Sequence changes in a nanobody modelled against an archaeal nucleotidyltransferase domain protein

The target was a nucleotidyltransferase domain protein from Archaea.

Target sequence: MFVVAVAYVKTIAQFKDRLVKEFEDWIESIVLYGSVAKNKTHRNSDIDILLVTRDNDKRLYDKISKIRTKIDLENNTLTSLVHMSSEELERYIKLGSPFVKSVAEEGVILYDSGIFKKFRESLVIKG

Starting nanobody, numbered sequentially along the chain: EVQLVESGGGLVQAGGSLRLSCVASGINLKFYIFAWYRQPPGNERDWVATILGGITGYADSVKGRFTVSRDNAKNTLYLQMNSLEPEDTATYYCWDLAHSIWGQGTLVTVSS

All structures and outcomes below came from computer predictions of the interface, and none was measured in an experiment.

1. G54A and I55N, both in CDR2, were predicted to strengthen binding. A54 rested against target loop residue N39, which glycine had only grazed. I55 had lain against target A5, V36 and T41, whereas N55 hydrogen-bonded to the V36 backbone and to T41. An amide probably suited these polar groups better than a hydrocarbon did. This mutant became the working design.

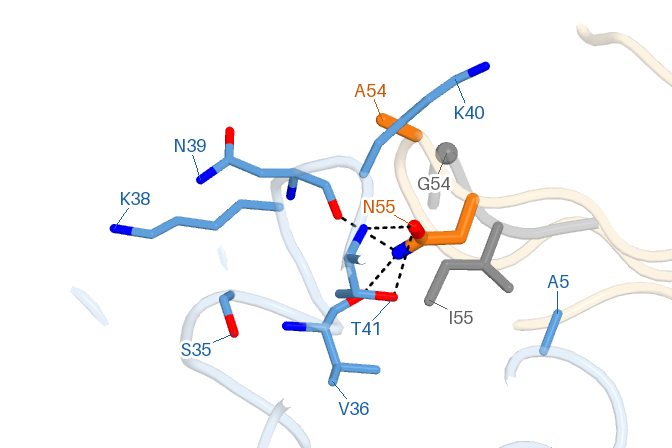
I55N and G54A near target V36, N39 and T41, with old side chains in gray, new ones in orange and target residues in blue. These views use one predicted model apiece and draw its polar contacts as dashes; the text goes by what most predictions agree on, which may be fewer bonds.

2. The mutant with Y32H and I33V in CDR1 and S100Y in CDR3 was a much poorer predicted binder. The smaller H32 and V33 loosened CDR1's hold on target strand residues I109 and V108, a plausible cause. Y100 traded serine's hydrogen bond to target K16 for one to D17 and lay against both residues, while binder A98 reached I109. These gains did not compensate.

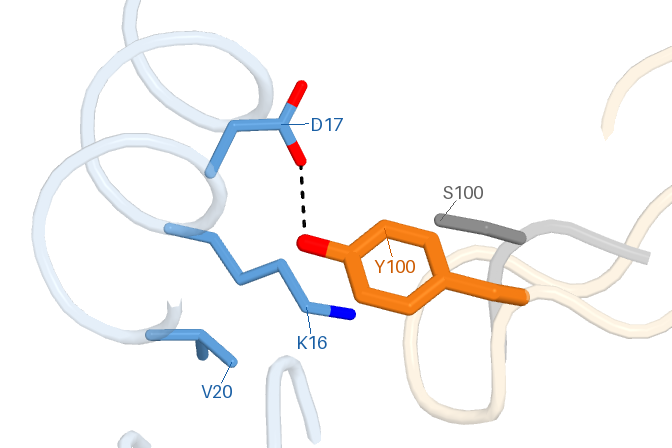
S100Y beside target K16 and D17.

3. F31R with G57S greatly underperformed in silico. R31 kept phenylalanine's backbone-to-backbone hydrogen bond with target I109 and added bonds to the backbones of A104 and E105. However, it put a positive charge beside target R120, where the neutral ring had rested, so repulsion may have contributed. S57, in CDR2, only brushed target V6.

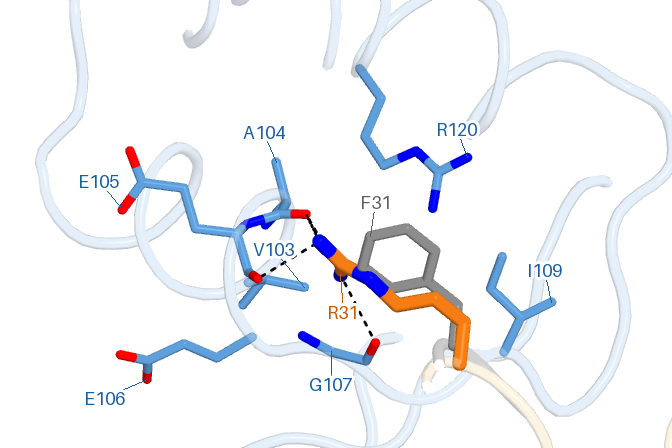
F31R among target A104, E105, I109 and R120.

4. Combining N55E and G57D was predicted to weaken binding. E55 gave up the hydrogen bonds to target V36 and T41 for others to Y8 and N39. D57 bonded to the backbones of target A5 and V6, while binder framework residue W47 lost contact with V6. A carboxylate may have been costly against this nonpolar stretch of helix.

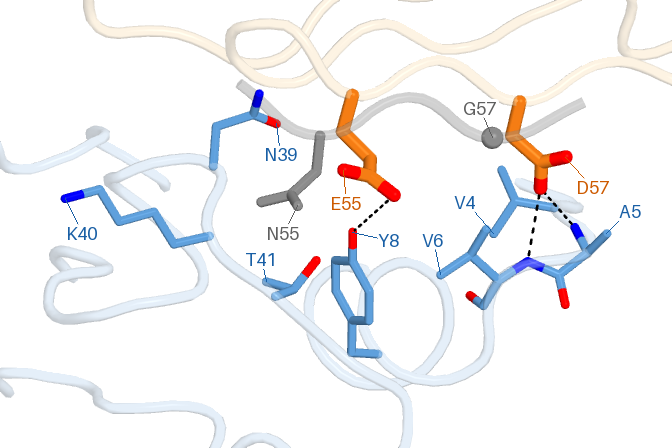
N55E and G57D near target A5, V6, Y8 and N39.

5. L52G with G57S gave a far poorer predicted binder. In CDR2, L52 had sat against a hydrophobic patch formed by target L32, V36 and V108, and glycine retained only a faint contact with V36. Uncovering that patch was the likelier cause, as S57 simply settled against target A5.

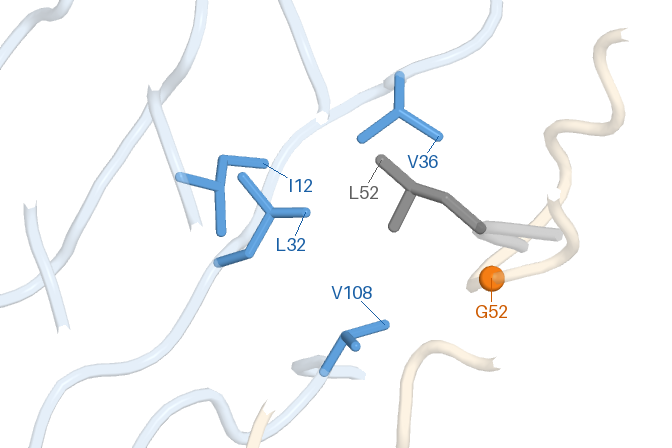
L52G facing target L32, V36 and V108.

6. F31I and L97G together were predicted to weaken binding severely. The mutant could not be placed reliably on the target, so only its former contacts offered clues. The changes removed the ring beside target R120 and the CDR3 leucine that had spanned target I12, A13, K16 and L110. Both losses probably reduced buried surface.

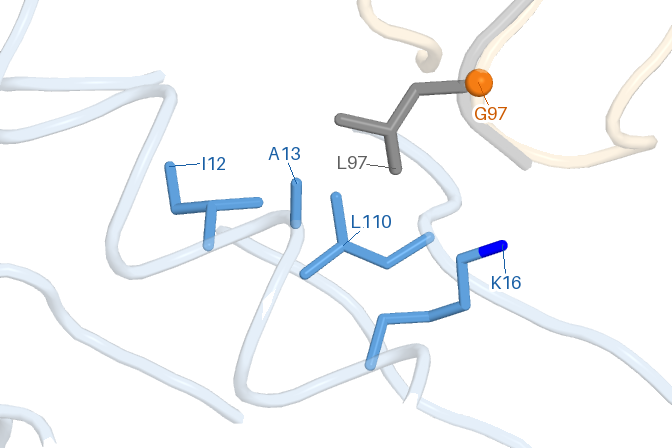
L97G near target I12, A13, K16 and L110, with the mutant laid onto the earlier design's pose.

7. A mutant carrying G53Y, G57T and L97N underperformed badly in silico. Its position on the target was uncertain. Asparagine was probably too polar for the largely hydrophobic site of L97. The two CDR2 glycines had made little or no target contact, but larger residues could have altered the loop's shape.

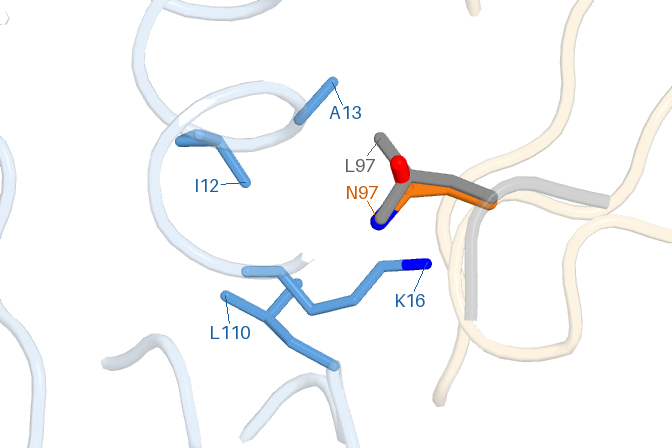
L97N with target I12, A13, K16 and L110.

8. T50S, N55Y and A98P yielded a much poorer predicted binder. No dependable arrangement of the complex emerged. Serine lacked the methyl group of T50, which had touched target V9, and tyrosine replaced the amide bonded to target V36 and T41. Proline may also have constrained CDR3 where A98 had met target L110.

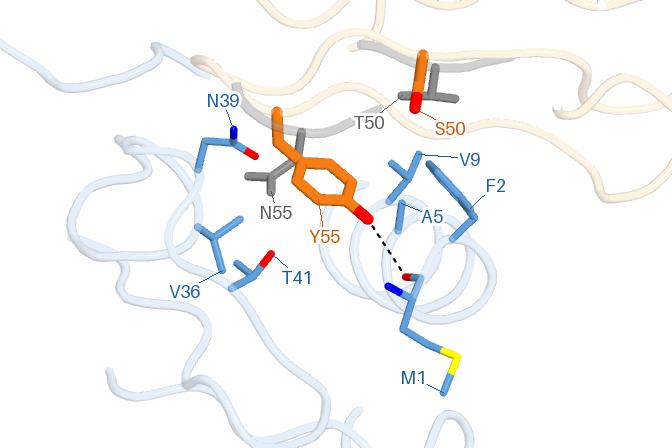
N55Y and T50S near target V9, V36 and T41.

9. Y32I with A54N was predicted to weaken binding sharply. The binding geometry was left unresolved. The changes removed the ring against target I109 and put a larger, polar side chain beside target N39, but the earlier contacts did not show which mattered.

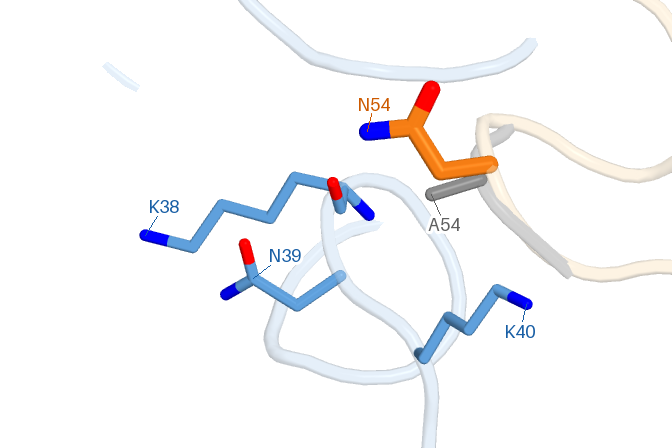
A54N beside target K38, N39 and K40, with the mutant superimposed on the earlier design's pose.

10. The T50K and A98V mutant underperformed by a wide margin in silico. It too lacked a trustworthy placement. A long, charged lysine seemed ill suited to target V9, and a branched valine may have crowded the spot where alanine had met target L110.

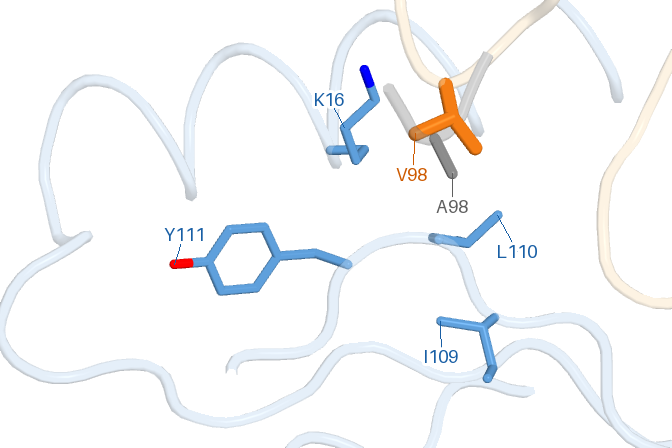
A98V near target I109, L110 and Y111.

11. I33L and L52I produced a better predicted binder. L33 touched target helix residue I12, whereas I33 had touched V108. I52 kept target V36 and V108 but lost L32, and binder N55 gained a hydrogen bond to the target S35 backbone. Both changes preserved size and hydrophobicity, so altered branching presumably refined the fit. This mutant became the working design.

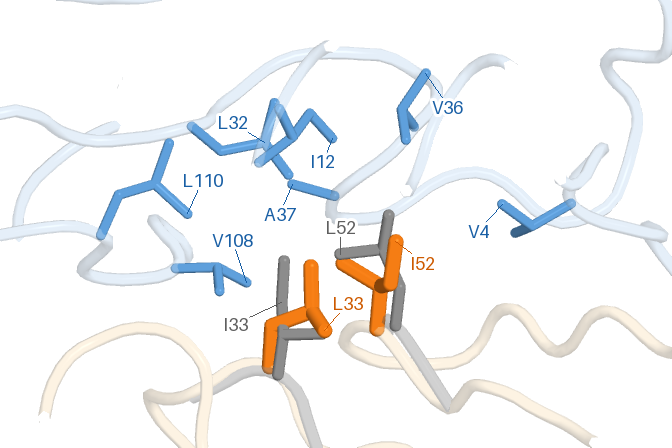
L52I and I33L among target I12, L32, V36 and V108.

12. Together, I52F, N55M and A98Y were predicted to weaken binding greatly. F52 touched target L32 and V108 but lost V36, and M55 made no lasting contact where asparagine had bonded to the S35 and V36 backbones. Y98 spread over target I109, L110 and Y111 and formed hydrogen bonds to K16 and D112. Meanwhile, binder L97 stopped pressing against K16 and S100 lost its bond to it, suggesting that the bulky ring had displaced its neighbors.

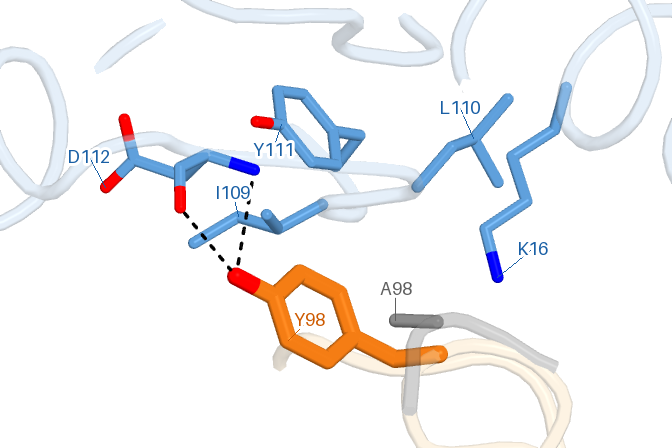
A98Y with target K16, I109, L110, Y111 and D112.

13. F31Y, N55E and G57D made a far poorer predicted binder. Y31 preserved the contacts with target I109 and R120. E55, however, lost the hydrogen bonds to target S35 and V36, D57 only skimmed V6, and binder L33 left target I12. The contacts pointed toward the acidic pair, although an effect of tyrosine could not be excluded.

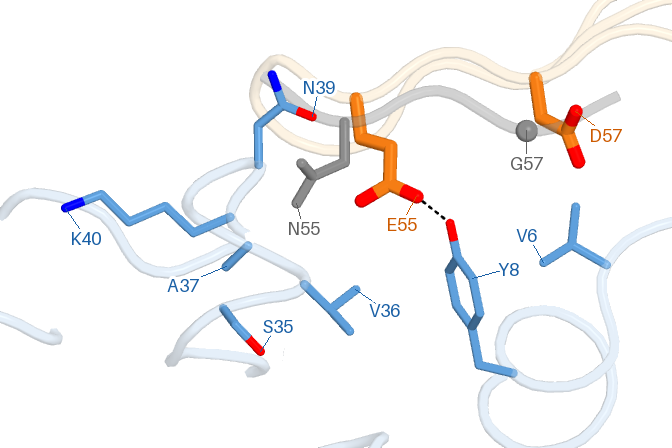
N55E and G57D near target V6, S35 and V36.

14. G53T with N55E underperformed in silico. T53 lay against target A37 and hydrogen-bonded to its backbone, where glycine had made only slight contact. E55 rested on target N39 without the bonds to S35 and V36, and binder I52 lost target V108. Unlike asparagine, a charged glutamate side chain cannot donate hydrogen bonds to backbone carbonyls, which may explain its repeated loss of the V36 bond.

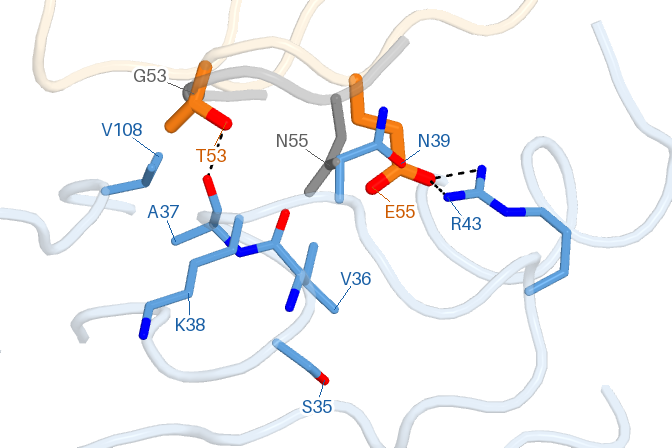
N55E and G53T near target S35, V36, A37 and N39.

15. For F31M with Y32H, the prediction was much weaker binding. The mutant's orientation on the target was unclear. Methionine replaced the ring against target R120, and the smaller, more polar histidine replaced the ring against I109. Both changes could have loosened CDR1 along the target strand.

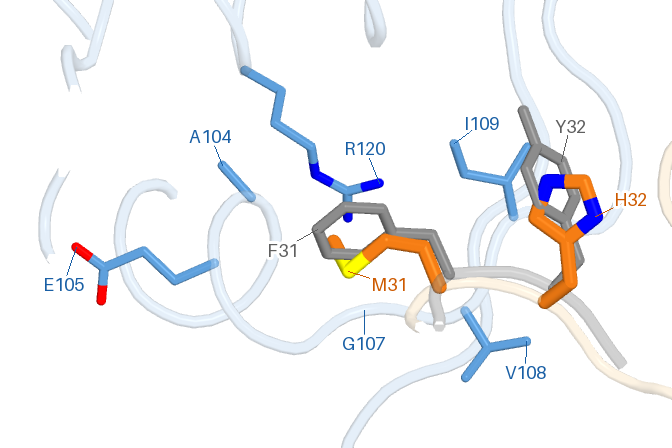
F31M and Y32H near target I109 and R120, with the mutant laid onto the earlier design's pose.

16. Y32S, G53Y and A98V gave a much poorer predicted binder. The modelled complex was too uncertain to interpret. Serine probably could not cover target I109 as Y32 had, while the other changes added bulk near target A37 and L110, where space may have been limited.

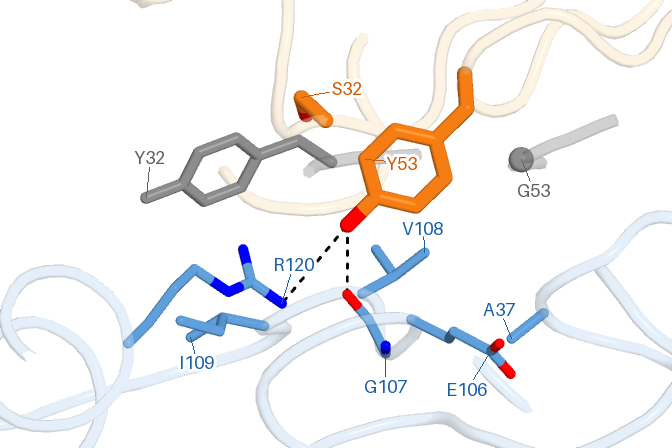
G53Y and Y32S near target A37, V108 and I109.

17. The F31W and A98L mutant strongly underperformed in silico. No reliable binding mode was found. Both changes enlarged hydrophobic residues that already touched the target, F31 at R120 and A98 at L110, so crowding was a possible but unconfirmed explanation.

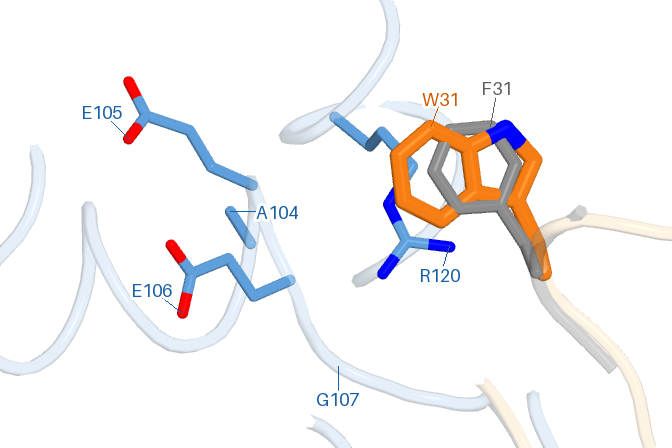
F31W near target A104, E105 and R120.

18. G57V, L97M and S100E were predicted to strengthen binding. V57 gained nonpolar contacts with target V6 and V9, and M97 preserved leucine's contacts with I12, A13, K16 and L110. E100 turned serine's hydrogen bond with target K16 into a salt bridge, although it lay near the like-charged D17. Binder L33 shifted from target I12 to L110, A98 gained I109, and N55 lost its bond to S35. The added hydrophobic contact and charge pairing were plausible reasons for the improvement, and the mutant became the working design.

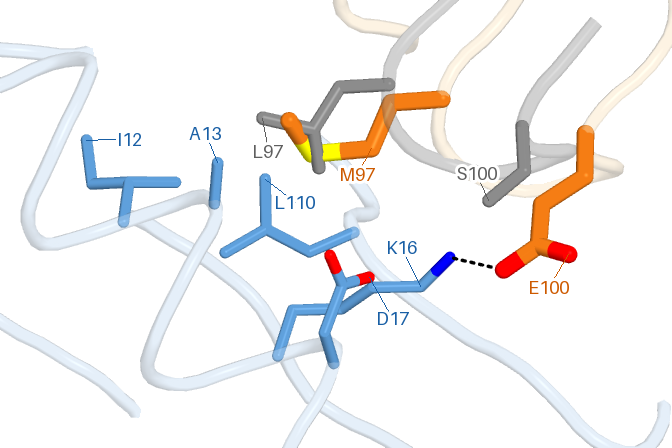
L97M and S100E beside target I12, A13, K16, D17 and L110.

The best design overall was mutant 18, which carried I33L, L52I, G54A, I55N, G57V, L97M and S100E. It was a far better predicted binder than the starting nanobody, and its interface was modelled with confidence.

Final sequence: EVQLVESGGGLVQAGGSLRLSCVASGINLKFYLFAWYRQPPGNERDWVATIIGANTVYADSVKGRFTVSRDNAKNTLYLQMNSLEPEDTATYYCWDMAHEIWGQGTLVTVSS

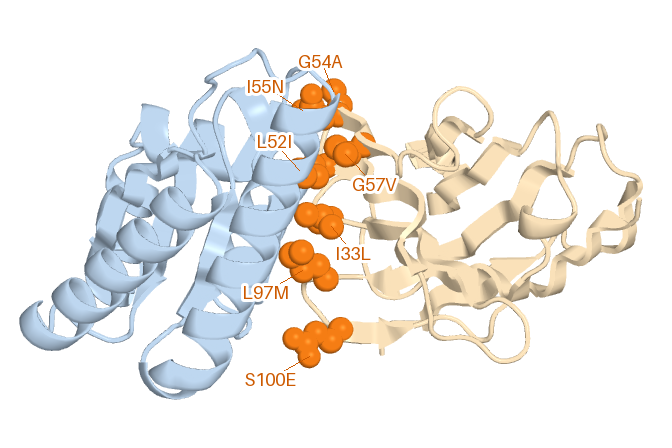
The whole final complex, with the target in pale blue, the binder in pale orange and side chains that differ from the start as orange spheres.

Every mutant combined several changes, so the preferences at single positions remained inferences. Overall, the predictions favored a closely fitted hydrophobic surface over the target's V108 to L110 strand and neighboring helices. Binder F31 paired with the I109 backbone and rested against R120, while Y32 covered I109. Medium-sized aliphatic residues at binder positions 33 and 52 met L110 and V108, and a small alanine at 98 fitted against I109 and L110. On the helical side, binder W47, T50 and V57 covered target V6 and V9, and methionine or leucine at 97 spanned I12, A13, K16 and L110.

The favored polar side chains had specific partners. A neutral asparagine at binder position 55, next to a small alanine at 54, hydrogen-bonded to the backbones of target V36, N39 and T41, and glutamate at 100 paired with target K16. The predictions argued against mutants that replaced F31 or Y32, enlarged G53 or A98, or stripped hydrophobic side chains from positions 52 or 97. They also disfavored those with acidic residues at 55 or 57, or with a positive charge near target R120 or V9. New hydrogen bonds were not enough to improve predicted binding when established contacts were lost.